# Shaping a minibinder against a Bacillaceae papain-like amidase

The starting design is a 64-residue minibinder with three helices, set against a permuted papain-like amidase (YaeF/YiiX, family C92) from Bacillaceae. All the structures and binding effects described here come from computer prediction, not from laboratory measurement.

Target sequence, possibly a single domain of the enzyme: MANVYILLTKTGTFFSQAIGLYTKEPYNHVSISIDKELTELYSFGRKKTCNPLRAGFVKENIQDGVYAKFPDTTCEVYALQVSKRQKEKIERTIRHFKQNKNDYRYNLLGIAAVPFGKSLERKYAYFCSQFVATVLKMAGIELWDKPLGLITPGEYRSTRLLQKVYEGPLSTYIATLTEEKPVSIQQKMIQV

Starting binder: QERRERVRRVMRALRDFVERGTGDDEDVYAALQYLFRNGNPEFAPFLRHVHIFLVPLDVEEDRQ

Structure prediction before any mutation:
Amino acid sequence: MANVYILLTKTGTFFSQAIGLYTKEPYNHVSISIDKELTELYSFGRKKTCNPLRAGFVKENIQDGVYAKFPDTTCEVYALQVSKRQKEKIERTIRHFKQNKNDYRYNLLGIAAVPFGKSLERKYAYFCSQFVATVLKMAGIELWDKPLGLITPGEYRSTRLLQKVYEGPLSTYIATLTEEKPVSIQQKMIQV
Amino acid sequence: QERRERVRRVMRALRDFVERGTGDDEDVYAALQYLFRNGNPEFAPFLRHVHIFLVPLDVEEDRQ
């Protein structure tokens, strides 16, 4: 009876083109939010845009940080329907990460291990897709039948439990939440 | 050719880090950065997930 949200992003068009020569993935980052407006948005990633080695648990702002540096960021937003109890567990887990954020670091070696087929589950270390999958698992939600250290951002797009509710520029997402499709406009076009 | 051999050596070093489950983040990052800059399309599956931390790779907005 409640929802949580999954945000997939691809930063920078000029940077994305260079990356596209090495990968075919449309998105390279995933975050979880407890609200549709993405004001409570969390992941593992860069804490400061100027130092990629300072990475760990972050609360993200879609109008600040990395996203302010890359205003052409594209995204997909997915809704996941959960029970009230599952949502409470997700919120509790996120609160634990917030309260202990200085104990956590980015699981850089774990990302490098994925192509070798190895799930590296290192204490207090996560990468973005591993983190989101872990938060969901602690609430009793398992989207895949494999170790969480092997989950990639792109795999969130292919699970049936996630329903896409938006695709497009991140910068315009909030505006779409206040608009509904004008059915009457489509009916007027029929008379022409 | 010399570049291909160097790429292979970096890949082996990275594999050793992975097998041990240990590695200095600075060394792992340097290895990934090297592979990203010197890799060909044949490394695309490997680079698919590592570029999260490589964005932005050459941003110089904080340089004076």

The binder's first helix lays Leu14, Arg15, Phe17 and Val18 across a hydrophobic patch formed by target Leu109, Ala112, Ala113 and Phe116. Its second helix covers target Pro52, Leu53 and Leu108 and reaches Ile19. The third meets target Val114, Pro115 and Phe116 as well as Thr23 and Asn28, and the tail forms a salt bridge with target Lys69.

Each mutant carries substitutions in the binder and is compared with the parent sequence, meaning the best design so far.

## 1. p.Ala44Leu + p.Val55Asp

Both positions lie in the third helix. Ala44 has no stable partner, while Val55 grazes target Thr11 and Asn28. The pair likely makes the binder neither tighter nor looser than the parent sequence, and is not kept.

Leu44 rests on target Tyr22, and Asp55 hydrogen-bonds to target Thr13 and Ser16 and, through its backbone, Arg46. New contacts need not add up to a net gain.

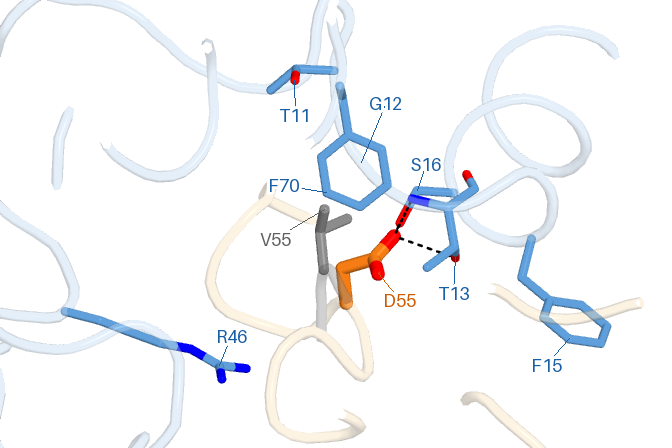
The p.Val55Asp site, with the old side chain gray, the new one orange, and target residues including Thr13, Ser16 and Arg46 blue. Here and below, any dashes link polar atoms that lie close in one sampled model; the description keeps to bonds found in a majority of the models.

## 2. p.Glu19Asn + p.Phe46Ile

In the first helix, the backbone of Glu19 hydrogen-bonds to target Lys118; in the third, Phe46 lies against target Pro115 and Phe116. Predicted affinity is retained, and the parent sequence stays.

The binder shifts. Asn19 only brushes Lys118, Ile46 meets target Ile111 and Pro115, and binder Leu32 reaches target Ala112. The gains and losses may roughly cancel.

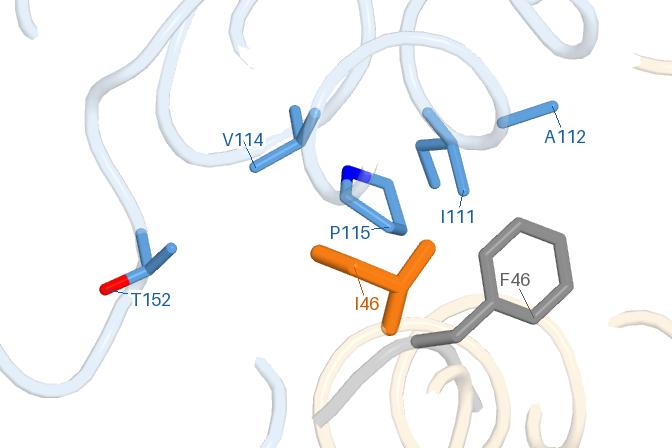
The p.Phe46Ile site near target Ile111 and Pro115, with the old binder laid onto the new pose.

## 3. p.Ala44Ser

This substitution adds a hydroxyl to Ala44, which has no lasting contact with the target. In the mutant, modelled recognition of the target is about equal to that of the parent sequence, so alanine remains.

Serine finds no partner either, which probably explains why little changes.

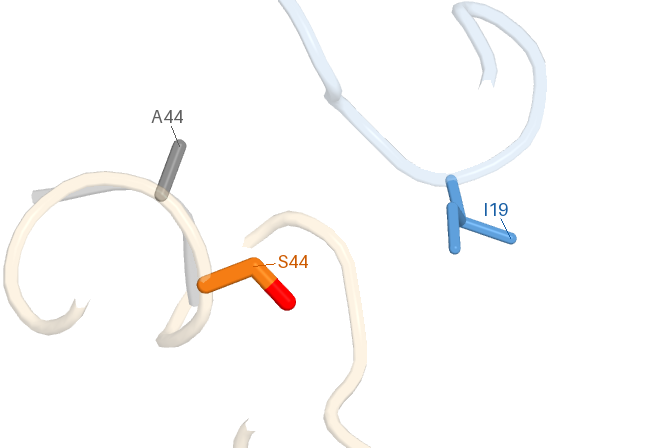
The p.Ala44Ser site and target Ile19, with the old binder laid onto the new pose.

## 4. p.His51Gln + p.Pro56Leu

In the third helix, His51 lightly touches target Thr23, and Pro56 does the same with target Arg46. The pair is predicted to make a much looser binder than the parent sequence and is dropped.

The mutant cannot be placed reliably on the target. Proline restricts the backbone and may shape the end of this helix, but either substitution could be responsible.

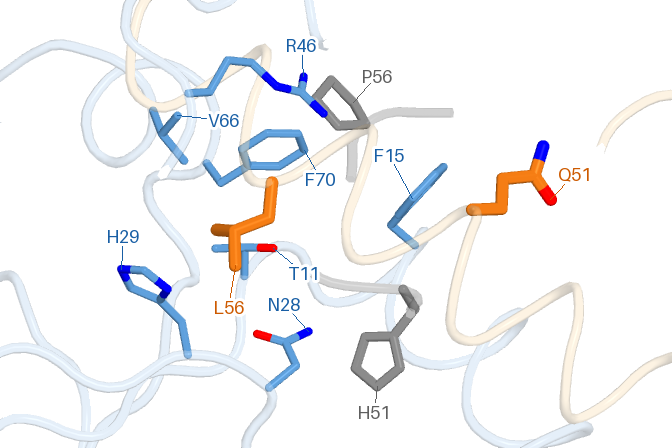
The p.His51Gln + p.Pro56Leu mutant laid onto the earlier pose, near target Phe15, Asn28 and Arg46.

## 5. p.Met11Phe + p.Phe46Met

Met11, in the first helix, skims target Phe116, while binder Phe46 sits on target Pro115 and Phe116. Computed affinity holds at about the level of the parent sequence, and neither substitution is kept.

Phe11 now presses on target Phe116, whereas Met46 keeps only Pro115; binder Ile52 also gains target Pro153. One aromatic contact may simply have replaced another.

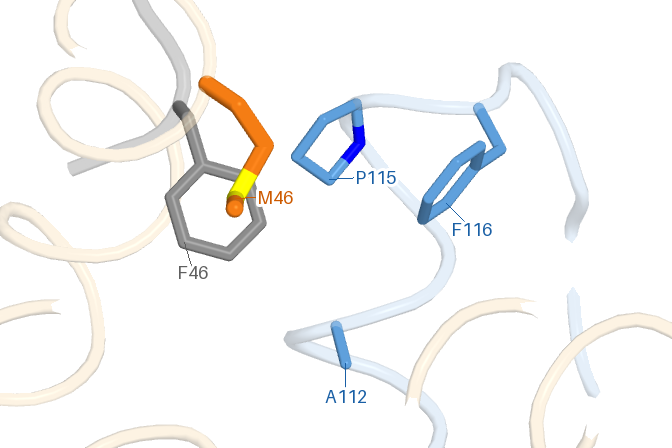
The p.Phe46Met site beside target Ala112, Pro115 and Phe116.

## 6. p.Val18Tyr + p.His49Ile

Val18, in the first helix, nestles among target Ala112, Ala113, Phe116 and Lys118. His49, in the third, contacts target Val114. In this mutant, predicted recognition is far poorer than in the parent sequence, which stands.

No dependable binding arrangement emerges. Tyrosine may be too large for the space around valine, although losing the histidine could matter too.

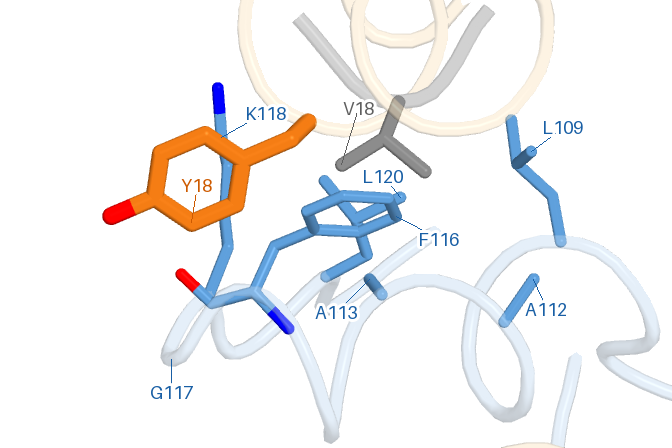
The p.Val18Tyr site near target Ala112, Ala113 and Phe116, with the mutant laid onto the earlier pose.

## 7. p.Val55Asp

Val55, loosely touching target Thr11 and Asn28, is now replaced on its own. The substitution is predicted to make a tighter binder, and the mutant becomes the parent sequence.

Asp55 hydrogen-bonds to target Asn28. Nearby, binder Pro56 settles against Asn28 too, and binder Leu57 against target Gly45 and Pro52. A carboxylate seems to suit this polar region. In mutant 1 it took other partners and brought no net gain, suggesting that the accompanying Leu44 altered or offset its effect.

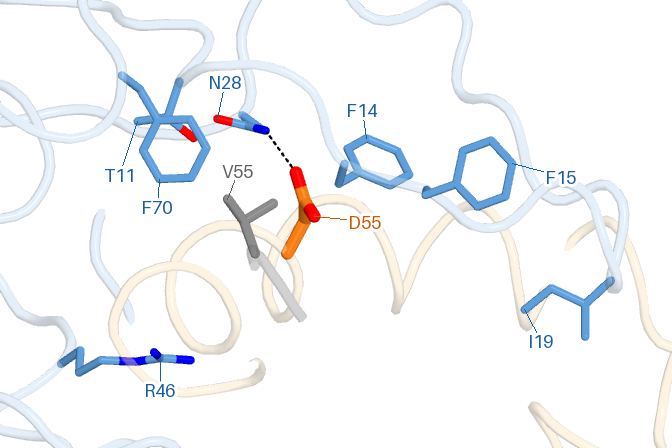
The p.Val55Asp site among target Thr11, Phe14, Phe15 and Asn28.

## 8. p.Leu47Trp

Leu47, in the third helix, makes glancing contact with target Leu21. Predicted affinity is diminished relative to the parent sequence, so leucine stays.

Trp47 merely brushes target Thr23. Binder Leu32 gains target Ala112, but binder Pro56 and Leu57 lose target Asn28 and Tyr106, respectively. The large ring may unsettle the end of the helix while adding little itself.

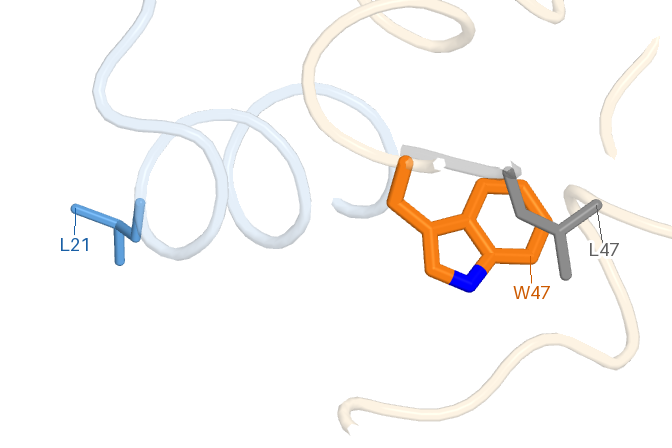
The p.Leu47Trp site beside target Leu21.

## 9. p.Arg63Phe

Arg63 lies in the tail, without a consistent target partner. In the mutant, computed recognition roughly matches that of the parent sequence, which is unchanged.

Phe63 is also unengaged, the probable reason for the flat result. Elsewhere, binder His51 gains target Phe15, and binder Leu57 loses target Pro52.

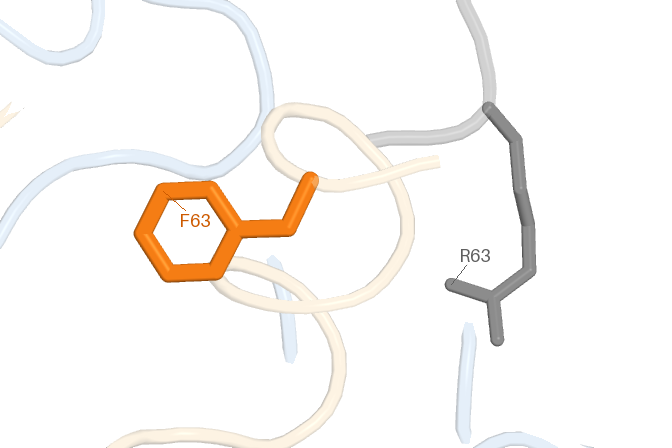
The p.Arg63Phe site, with the old binder laid onto the new pose and no target residue close enough to draw.

## 10. p.Glu19Pro

Glu19 now makes only faint contact with target Lys118. The substitution is expected to give a far looser binder than the parent sequence and is discarded.

The mutant's position on the target is uncertain. Proline lacks the amide hydrogen used in helical hydrogen bonds, so it may distort the first helix. Asparagine, tolerated here in mutant 2, keeps that hydrogen.

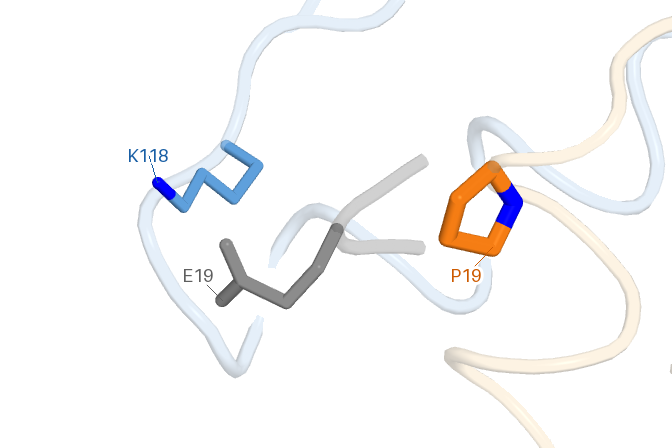
The p.Glu19Pro mutant laid onto the earlier pose beside target Lys118.

## 11. p.Met11Leu + p.Glu60Phe

Met11 now rests on target Phe116, and Glu60, in the tail, grazes target Arg46 and Lys69. Modelled affinity falls below that of the parent sequence, and the pair is dropped.

Leu11 scarcely reaches Phe116, while Phe60 lies against target Phe15. Reduced packing at position 11, or the loss of a negative charge near basic target residues, could account for the decline.

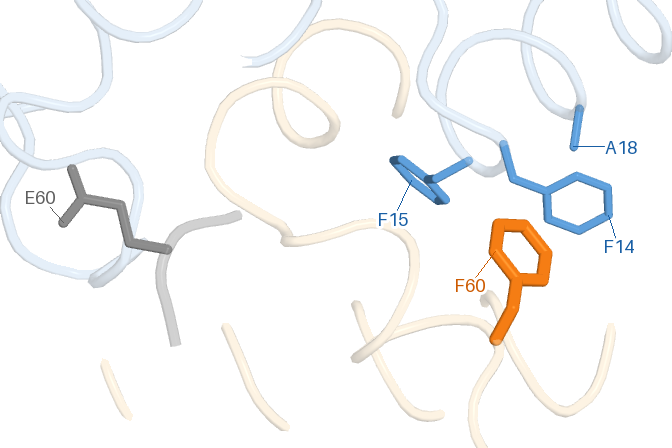
The p.Glu60Phe site near target Phe14, Phe15 and Ala18, with the old binder laid onto the new pose.

## 12. p.Phe46Met + p.Leu57Trp

Phe46 covers target Ala112, Pro115 and Phe116. Leu57, ending the third helix, fits among target Gly45, Arg46, Pro52 and Tyr106, its backbone hydrogen-bonded to Arg46. Predicted recognition is poorer in this mutant, so the parent sequence stays.

The binder shifts. Met46 loses Ala112, and Trp57 trades Pro52, Tyr106 and the hydrogen bond for target Thr49, Val66 and Phe70. Some packing is gained elsewhere, but the losses include binder Asp25's salt bridge to target Arg122. Since Met46 was tolerated in mutant 5, tryptophan's bulk is the likelier cause, though it is not tested alone.

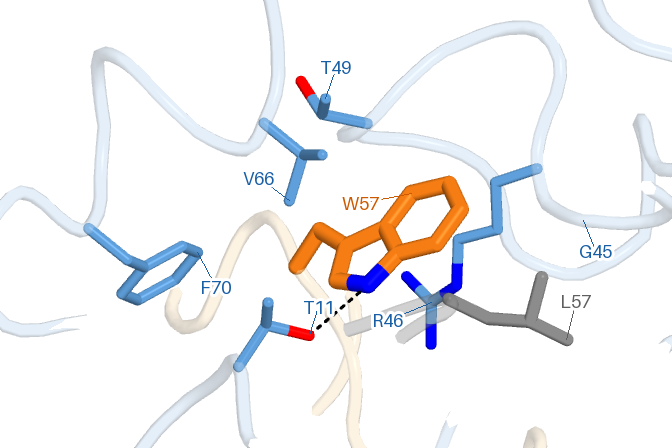
The p.Leu57Trp site near target Arg46, Thr49, Val66 and Phe70, with the old binder laid onto the new pose.

## 13. p.His51Ile

His51, in the third helix, sits just within reach of target Ser16 and Leu21. The substitution is predicted to tighten binding and is carried into the parent sequence.

Ile51 fits against target Phe15, Ser16 and Ile19, and binder Val59 and Asp62 both gain target Cys50. A branched hydrocarbon probably matches this largely nonpolar helix face better than histidine does.

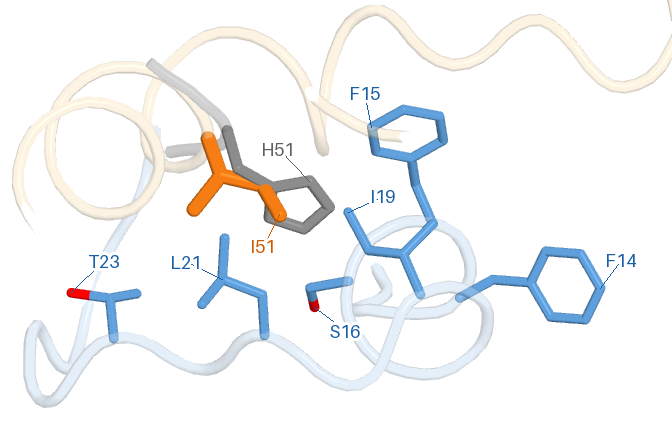
The p.His51Ile site against target Phe15, Ser16 and Ile19.

## 14. p.Leu32Ile + p.Glu61Gln

Leu32, in the second helix, skims target Leu108 and Ala112, and Glu61, in the tail, forms a salt bridge with target Arg46. Expected affinity is retained from the parent sequence, and the pair is not adopted.

Ile32 keeps the same light contacts. Gln61 loses the bridge, and the tail leaves target Cys50 as binder Val59 gains target Phe15. These tail contacts appear dispensable or easily replaced.

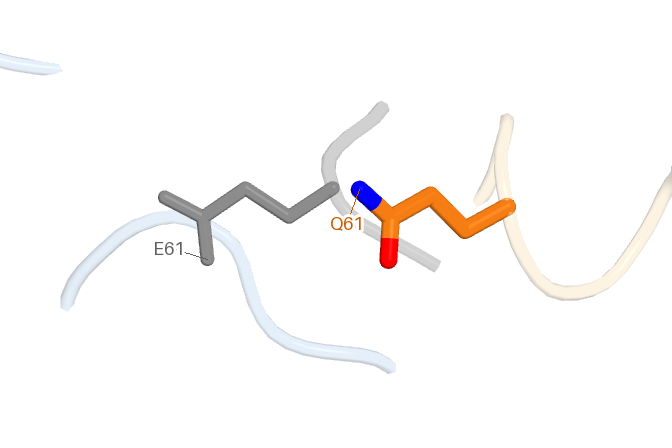
The p.Glu61Gln site, with the old binder laid onto the new pose and no target residue near enough to show.

## 15. p.Val18Ala + p.Asp25Asn

Val18 contacts target Ala113, Phe116 and Lys118. Asp25, in the second helix, forms salt bridges with target Arg105 and Arg122. In this mutant, modelled recognition is improved, and both substitutions enter the parent sequence.

Ala18 keeps Ala113 and Phe116. Asn25 gives up the bridges, hydrogen-bonds to the backbone of target Tyr106 and leans on target Leu108. Binder Tyr29 and Ala44 gain target Phe15 and Leu21, respectively, and binder His49 hydrogen-bonds to the backbone of target Ile111. The helices may be seating more closely, but neither substitution can be credited alone.

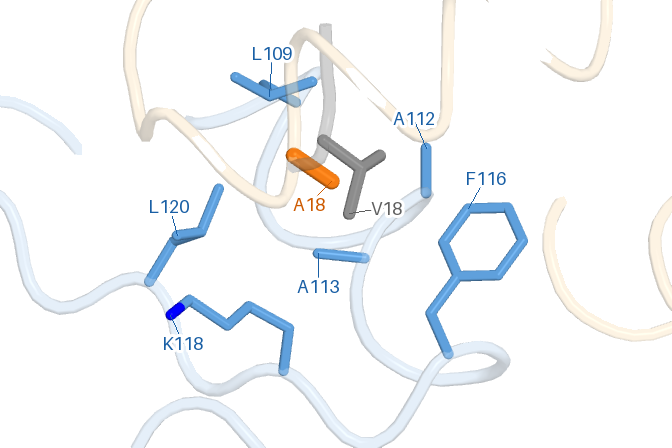
The p.Val18Ala site near target Ala113, Phe116 and Lys118.

## 16. p.Leu32Trp + p.Phe46Tyr

Leu32 lightly touches target Ala112, while Phe46 covers target Ala112, Pro115 and Phe116. The pair is predicted to make a much looser binder than the parent sequence and is discarded.

Trp32 contacts target Leu108, Ile111 and Ala112, but binder Tyr46 and Leu14 no longer reach Ala112. Binder Ala44 and Leu54 also lose target Leu21 and Ile111, respectively. The added bulk may prop the surfaces apart.

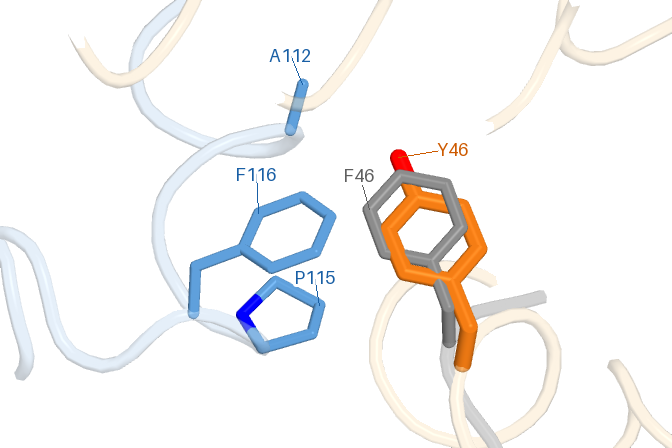
The p.Phe46Tyr site beside target Ala112, Pro115 and Phe116.

## 17. p.Asn25Arg

Asn25 hydrogen-bonds to the backbone of target Tyr106 and lies against target Leu108. Computed affinity is greatly diminished relative to the parent sequence, so asparagine stays.

The mutant has no trustworthy placement. Arginine is long and positive, and may crowd the site or be repelled by target Arg105 and Arg122, problems that aspartate and asparagine would both avoid.

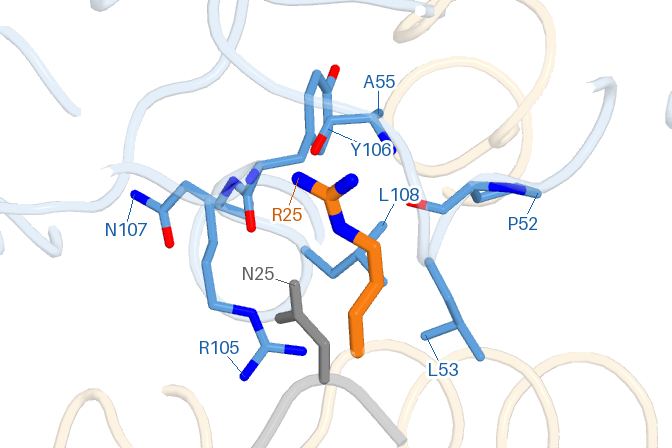
The p.Asn25Arg mutant laid onto the earlier pose near target Arg105, Tyr106 and Leu108.

## 18. p.Leu54Met

Leu54, in the third helix, touches target Phe15 and Ile111. In the mutant, predicted recognition is poorer than in the parent sequence, and leucine is kept.

Met54 has the same partners, so its own contacts do not explain the result. Binder Glu26 gains target Leu53, but binder Leu14, Tyr29 and Ala44 lose target Ala112, Phe15 and Leu21, respectively, hinting at a less snug overall fit.

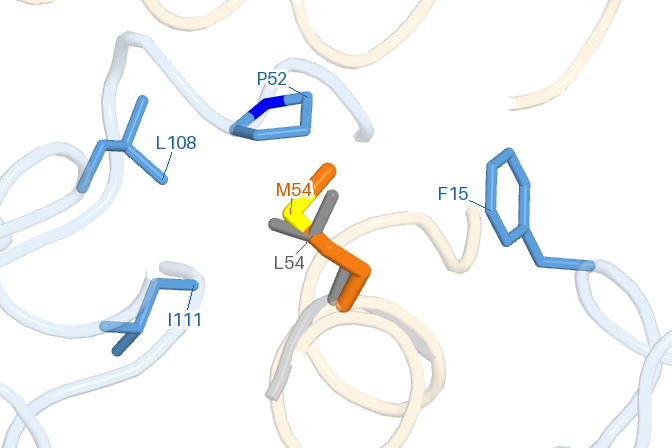
The p.Leu54Met site among target Phe15, Pro52, Leu108 and Ile111.

## The final design

The best design is mutant 15, carrying p.Val18Ala + p.Asp25Asn + p.His51Ile + p.Val55Asp. It is predicted to bind far better than the starting design, and its interface is modelled with confidence.

Final binder: QERRERVRRVMRALRDFAERGTGDNEDVYAALQYLFRNGNPEFAPFLRHVIIFLDPLDVEEDRQ

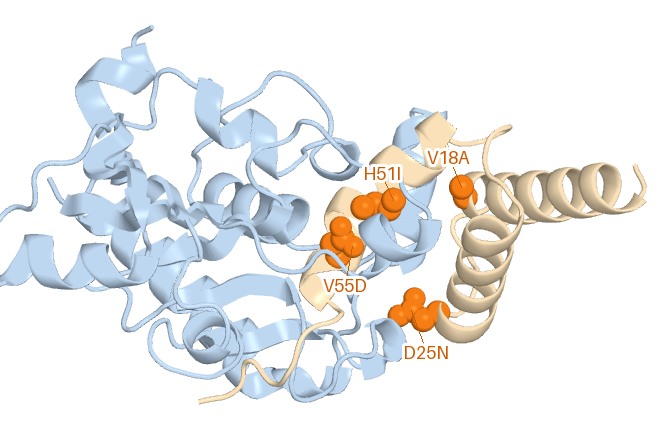
The whole final complex, with the target pale blue, the binder pale orange and the side chains that differ from the start as orange spheres.

## What this target wants from a binder

The predictions favor closely fitted, mostly nonpolar side chains over two target helices. Binder Met11, Leu14, Phe17, Ala18, Val28 and Phe46 cover the target stretch from Leu108 to Phe116, while binder Tyr29, Phe36, Ile51 and Leu54 gather around target Phe15. Position 51 benefits from a branched aliphatic residue, position 54 prefers leucine to methionine, and a small residue suits position 18. Binder Phe53 and Leu57 extend the packing toward target Phe127 and Tyr106.

Short polar side chains are favored where they can reach the target's backbone. In the final model, binder Asp55 hydrogen-bonds to the backbone of target Phe14, Phe15 and Ser16, at the start of a helix, a classic site for a negative charge. Binder Asn25 engages the backbone of target Tyr106.

The predictions argue against proline at binder position 19, arginine at 25 and tryptophan at 47. Large aromatics at 18, 32 and 57, and the loss of Pro56, are also suspect, although each was seen only alongside another substitution. Changes at tail positions 61 and 63 appear to matter little.